The starting design is a 64-residue minibinder that sits against a neurotransmitter-gated ion-channel ligand-binding domain-containing protein from Onchocercidae, pairing its strands with the target's.

Target: MLSDREIVDNLLRNYRFPDSSDNVTVAVHISIDRILNDMEHECNFWLTIRQKWVEKRLVYEKERPNGAHIRLRSSSYIWNPLITILNALEIRLIGKEEVELHSNGMVELTQRFINFFGLNILHNLQIF

Starting binder: MSDLDVDVEVVGGDADVDVDVNDDGTVDIFPVITGPPGGIEIAIEPLDADSIKVTIEYTRRPAR

Here is the predicted structure of the unmutated complex.
Amino acid sequence: MLSDREIVDNLLRNYRFPDSSDNVTVAVHISIDRILNDMEHECNFWLTIRQKWVEKRLVYEKERPNGAHIRLRSSSYIWNPLITILNALEIRLIGKEEVELHSNGMVELTQRFINFFGLNILHNLQIF
Amino acid sequence: MSDLDVDVEVVGGDADVDVDVNDDGTVDIFPVITGPPGGIEIAIEPLDADSIKVTIEYTRRPAR
């Protein structure tokens, strides 16, 4: 039975990103939690974004009969949807992203952000 | 219970999007997006003290 590292090395050796001839179905889970703080007129959100898709090029069921999933160090090794969060003054990623690879090629990417709206935005809305 | 009103829009798709506004005040949104490799743009707009609008758009960009 191959180790996690051996399986990942085998999968990534010839891995190519999907191109415009491919279709990808991405199931997305966006969790929004509004952060209340002591300063009035500040509106910030804690966001957890989970994405799931099947990457046909990352299937390893035959190499691992027990189906145990593999945790990757980084999403940078594989194609993933680019998340852009608009209309905030600042977006900050909290902690490390979590990347899980399942034996059927399903990838799960979890990222946690804090979205900041500045006091000027809230102040302007109240004045005008 | 939550007083938060949430309006969710998915641009460029025919989206039946499940939205849960939970008792603890969190909002969960479950879009499913299909297309060529691309990106996802998310905008969260506070409309007033008790309502937000969330816009989700799938952008068609070349894969990285």

Binder residues 27 to 35 form backbone hydrogen bonds along target Val24 to Ile32, while binder Ile40 and Ile42 pair with target Leu82, Thr84 and Leu86. Binder Ile44, Pro46 and Ile52 cover a hydrophobic patch of target Phe45, Leu47 and Phe117. All structures and outcomes here are computed, not measured. Each candidate adds substitutions to the template, the best design so far.

## Candidate 1

With D28T+I33V+P36T, computed binding goes down sharply. Binder Asp28 hydrogen-bonds to target His29 and Ser31, whereas threonine only grazes that strand. The other two positions keep their contacts, so those lost bonds are the likeliest cause.

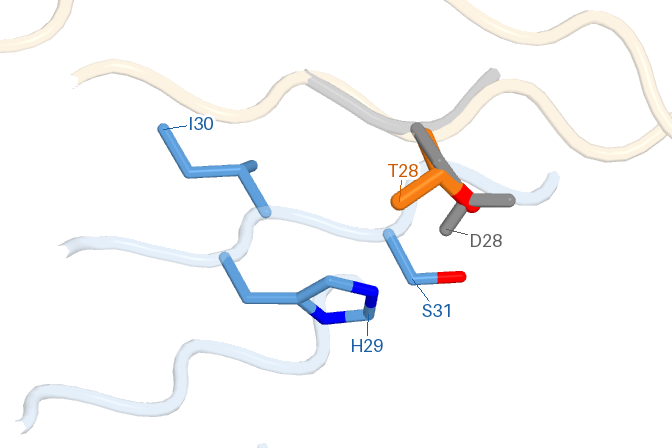
D28T beside target His29 and Ser31, with the old side chain gray, the new one orange and target residues blue. Here and below, any dashes link polar atoms that lie close in one sampled model; a bond that most other predictions lack is treated as absent in the text.

## Candidate 2

D28M+I29L+I52V takes computed binding down. Binder Met28 rests on target Ser31 but cannot replace aspartate's hydrogen bonds. Binder Leu29 gains packing on target Ile30 while binder Ile42 loses it, suggesting a trade with little benefit.

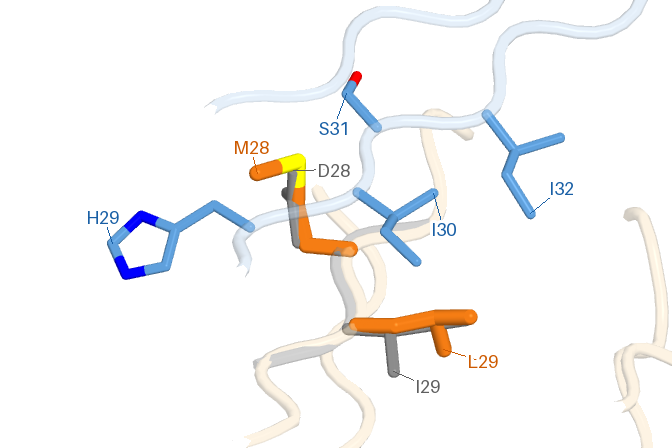
I29L and D28M along target His29 to Ile32.

## Candidate 3

For I33V+P36V+G39P, computed binding goes down. Binder Val36 now reaches target Asp22, but binder Thr34 loses its hydrogen bond to target Thr25, and binder Pro37 leaves target Asp19. Removing one proline and adding another may reshape this turn.

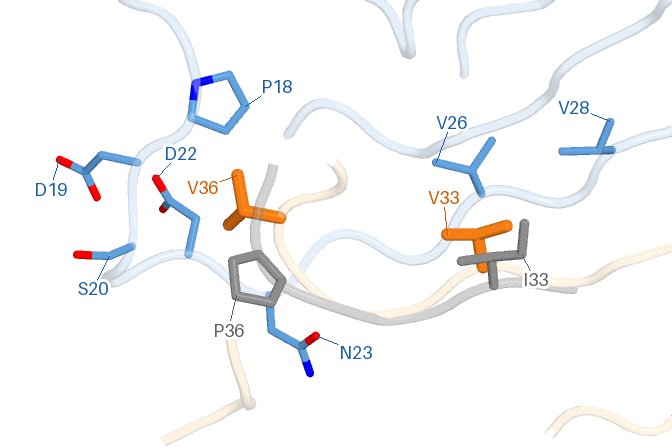
I33V and P36V near target Asp22, Asn23 and Val26.

## Candidate 4

P37K+V54A+A63E sends computed binding down, even though binder Lys37 adds a salt bridge to target Glu55 and a backbone bond to target Asp22. Binder Ile44 loses target Phe45, and Ala54 gives up valine's faint contact with target Ile32. Poorer hydrophobic packing may outweigh the polar gains.

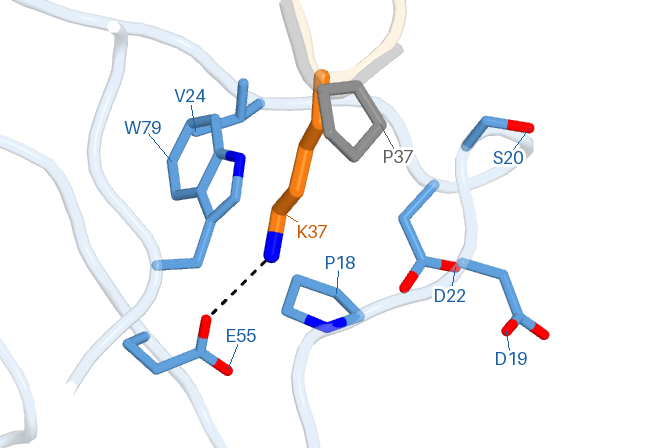
P37K among target Pro18, Asp22, Glu55 and Trp79.

## Candidate 5

F30Y+I44M+R61Y leaves computed binding about level. Either ring at binder position 30 lies against target His29, and binder Tyr61 makes no lasting contact. The flexible binder Met44 additionally reaches target Ile32 and Phe117, without evident net benefit.

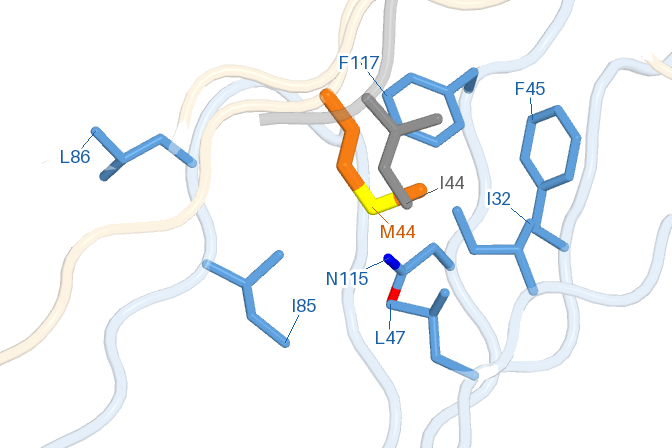
I44M with target Ile32, Phe45, Leu47 and Phe117.

## Candidate 6

With G39A+E45D+R61K, computed binding holds steady. The shorter binder Asp45 hydrogen-bonds to target Asn87, which glutamate only brushes. Binder Ala39 and Lys61 make little or no contact, and the template stays unchanged.

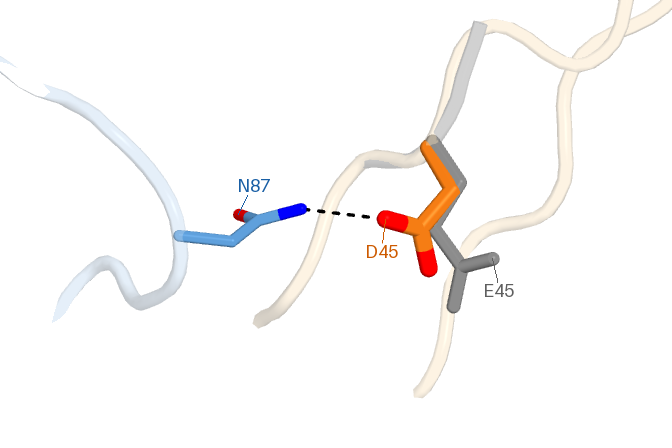
E45D next to target Asn87.

## Candidate 7

P31E+P36D+P46R brings computed binding down. Binder Glu31 keeps the backbone bond to target Val28 but loses proline's packing there, plausibly because a charged group suits that nonpolar neighbor poorly. Binder Asp36 gains target Ser20, and binder Arg46 still meets target Phe117.

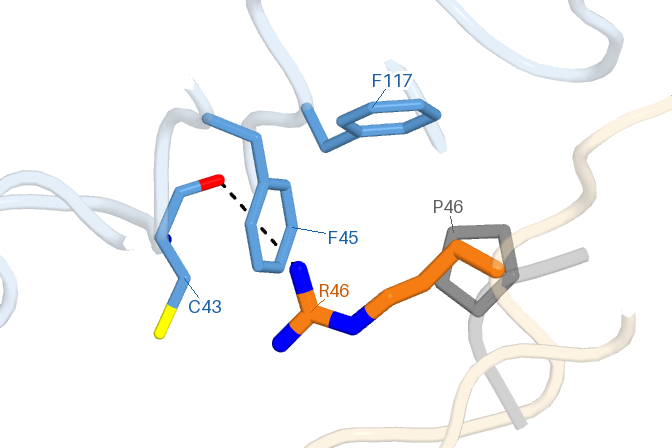
P46R near target Phe45 and Phe117, with the old binder laid onto the new pose.

## Candidate 8

After I29F+I40V+R61L, computed binding goes down. Binder Phe29 adds packing against target Ile30 and Ile32, but binder Val40, a carbon smaller than isoleucine, no longer reaches target Pro81. That loss or crowding by the new ring could be responsible.

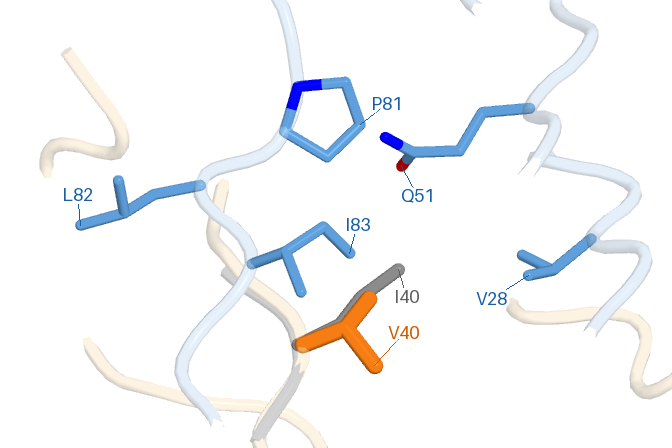
I40V beside target Pro81, Leu82 and Ile83.

## Candidate 9

I29Q+P31N+I42V drives computed binding far down. Binder positions 29 and 31 lose their backbone bonds to target Ile30 and Val28, and binder Phe30 pairs with that valine instead. Binder Val42 keeps its pairing, so the polar substitutions probably matter most, by disturbing strand alignment.

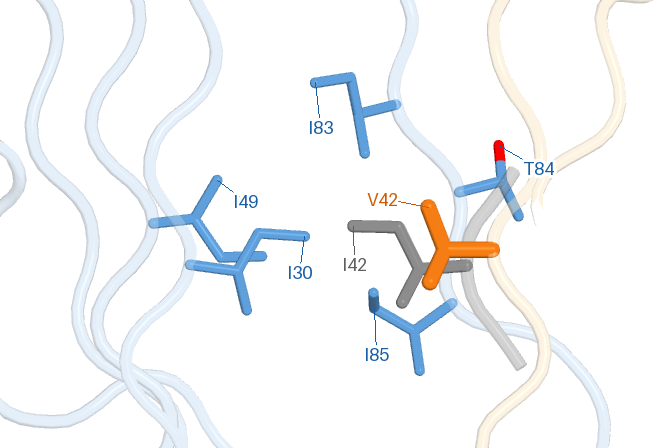
I42V among target Ile30, Thr84 and Ile85.

## Candidate 10

With G35I+I42V+E45Y, computed binding goes down steeply. Binder positions 35 and 42 keep their backbone bonds, and binder Tyr45 settles against target Asn87. Binder Thr34 shifts its packing from target Thr25 to Asn23, but the contacts do not explain so large a drop.

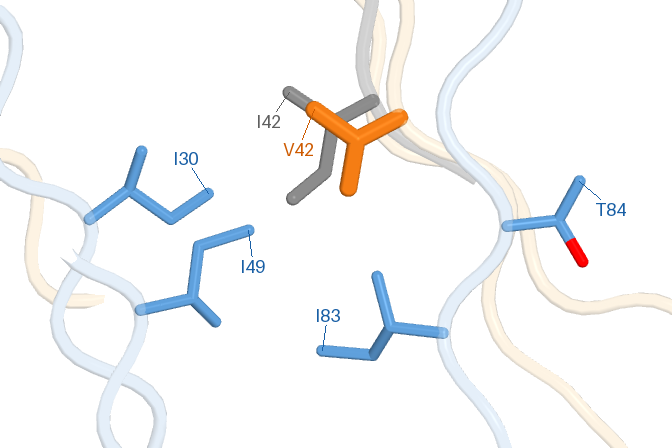
I42V with target Ile30, Ile49 and Ile83.

## Candidate 11

F30Y+I33Y+I52L makes computed binding go up, and all three enter the template. Binder Tyr33 keeps the backbone bond to target Val26 and adds packing on target Val24, a good nonpolar partner for a ring. Binder Tyr30 and Leu52 retain target His29 and Phe45 respectively, making Tyr33 the likeliest contributor, though it is not tested alone.

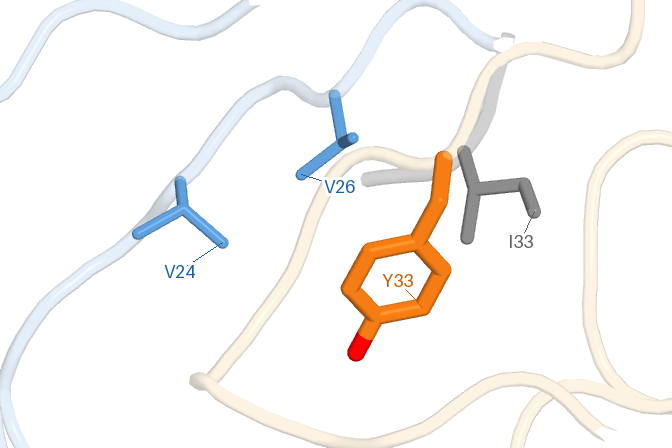
I33Y beside target Val24 and Val26.

## Candidate 12

On this template, Y30T+P46R+L52I moves computed binding down. Binder Arg46 abandons target Phe45 and Phe117 to bond with the backbone of target Leu36, and binder Ile52 also leaves target Phe45. Since binder Thr30 still meets target His29, uncovering the aromatic patch seems the main cost.

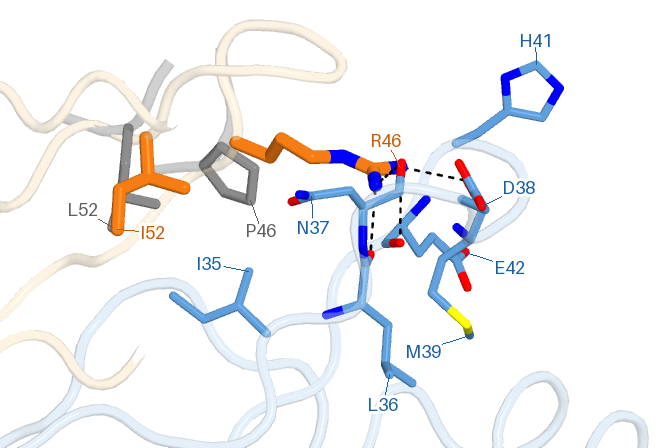
P46R and L52I near target Ile35 and Leu36.

## Candidate 13

For D28T+Y33M+G38I, computed binding goes down a long way. Binder Thr28 forfeits the bonds to target His29 and Ser31, and binder Met33 lacks the ring's contact with target Val24. Binder Ile38 stays peripheral, while binder Ile44 and Pro46 come off target Phe45. These losses probably add up.

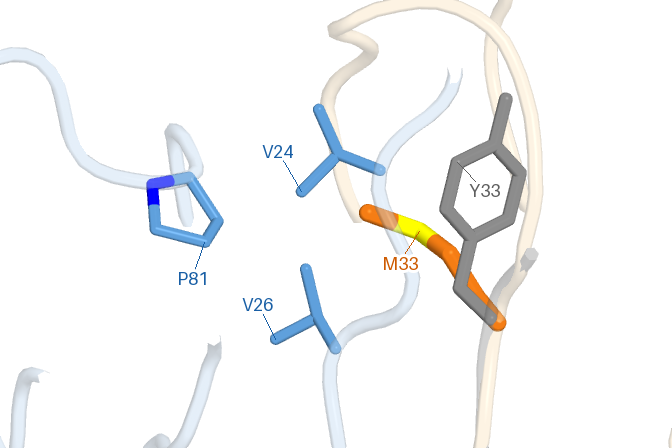
Y33M with target Val24, Val26 and Pro81.

## Candidate 14

Y33Q+G35I+A63F pulls computed binding down heavily. Binder Gln33 loses target Val24, and binder Pro31 loses target Ile30. Binder Ile35 gains packing on target Val26, yet a branched residue may fit glycine's place poorly. Binder Phe63 only skims the target.

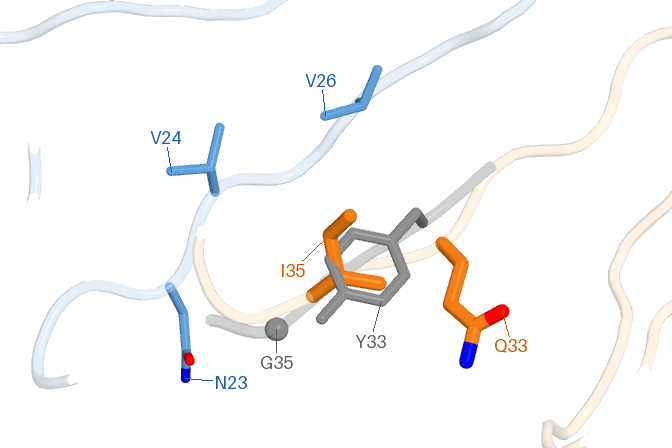
G35I and Y33Q beside target Asn23, Val24 and Val26.

## Candidate 15

With G38S+G39D+I44L, computed binding goes up, and this becomes the template. Binder Asp39 lies against target Leu82 and hydrogen-bonds to its backbone, where glycine hardly makes contact. That plausibly supplies the gain, since binder Ser38 stays peripheral and binder Leu44 keeps target Phe45 and Leu47 while losing Ile32 and Asn87.

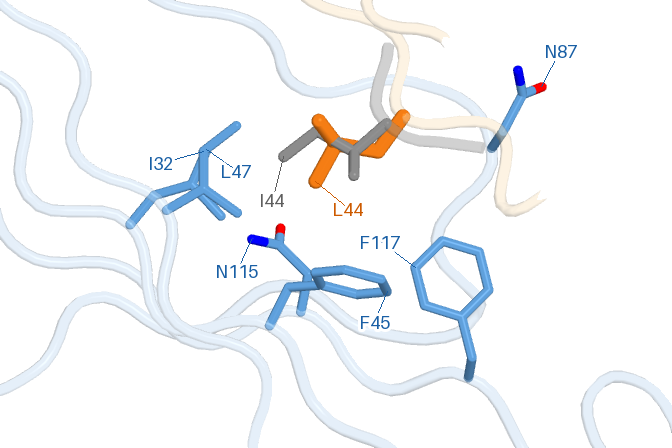
I44L among target Ile32, Phe45, Leu47 and Asn87.

## Candidate 16

T26S+Y30F+P46L leaves computed binding essentially unchanged. Binder Ser26 and Phe30 retain target Asp33 and His29, so tyrosine's hydroxyl looks dispensable. Binder Leu46 exchanges target Phe45, Phe117 and Leu125 for Asn37 and Cys43, apparently an even trade.

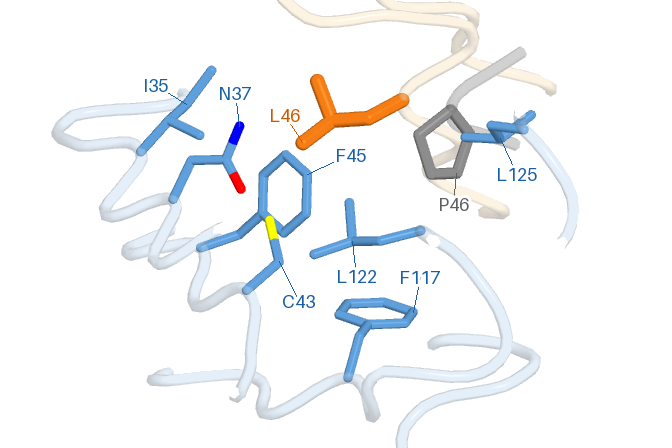
P46L with target Asn37, Cys43, Phe45 and Phe117.

## Candidate 17

After I29S+G35H+A43I, computed binding goes down drastically. In the template, binder Ile29 and Gly35 pair with target Ile30 and Val24, and binder Ala43 touches target Leu86. This candidate cannot be placed reliably, so its contacts offer no explanation.

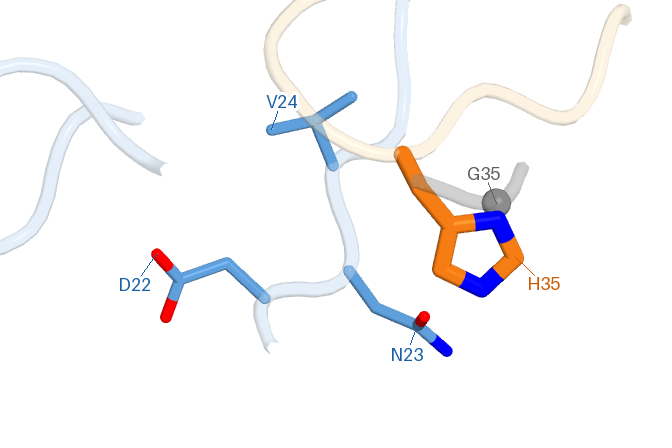
G35H near target Asp22, Asn23 and Val24, with the candidate laid onto the template's pose.

## What the predictions favor

The best design overall is candidate 15, carrying F30Y+I33Y+G38S+G39D+I44L+I52L. Its interface is confidently predicted, and its computed binding is higher than the starting design's.

Final binder: MSDLDVDVEVVGGDADVDVDVNDDGTVDIYPVYTGPPSDIEIALEPLDADSLKVTIEYTRRPAR

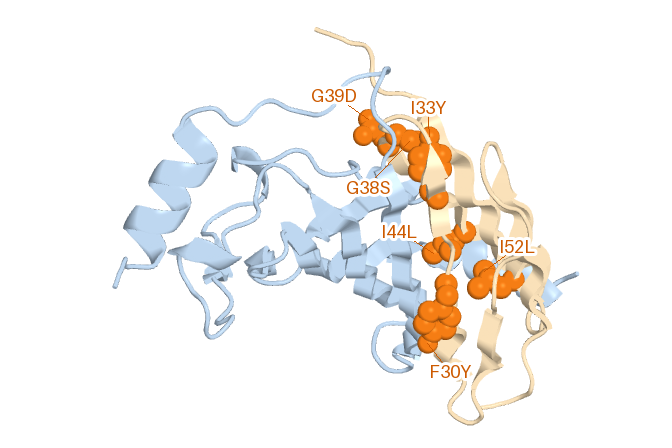
The final complex, with the target pale blue, the binder pale orange and side chains that differ from the start as orange spheres.

Because substitutions come in groups, preferences at single positions are inferences. The predictions favor a binder that preserves backbone pairing along target Val24 to Ile32 and Leu82 to Leu86, through binder Val27, Ile29, Pro31, Tyr33, Gly35, Ile40 and Ile42. They favor aspartate at binder position 28, for target His29 and Ser31, and at 39, for the backbone of target Leu82. An aromatic ring at binder 33 suits target Val24, and leucines at binder 44 and 52 suit the patch around target Phe45. Binder position 30 accepts phenylalanine or tyrosine.

On the binder, the changes to avoid are replacing Asp28, bulk at 35, polar residues at 29 or 31, arginine at 46, and trimming Ile40 or Ile42 to valine. Extra contacts elsewhere are not predicted to make up for disturbing these positions.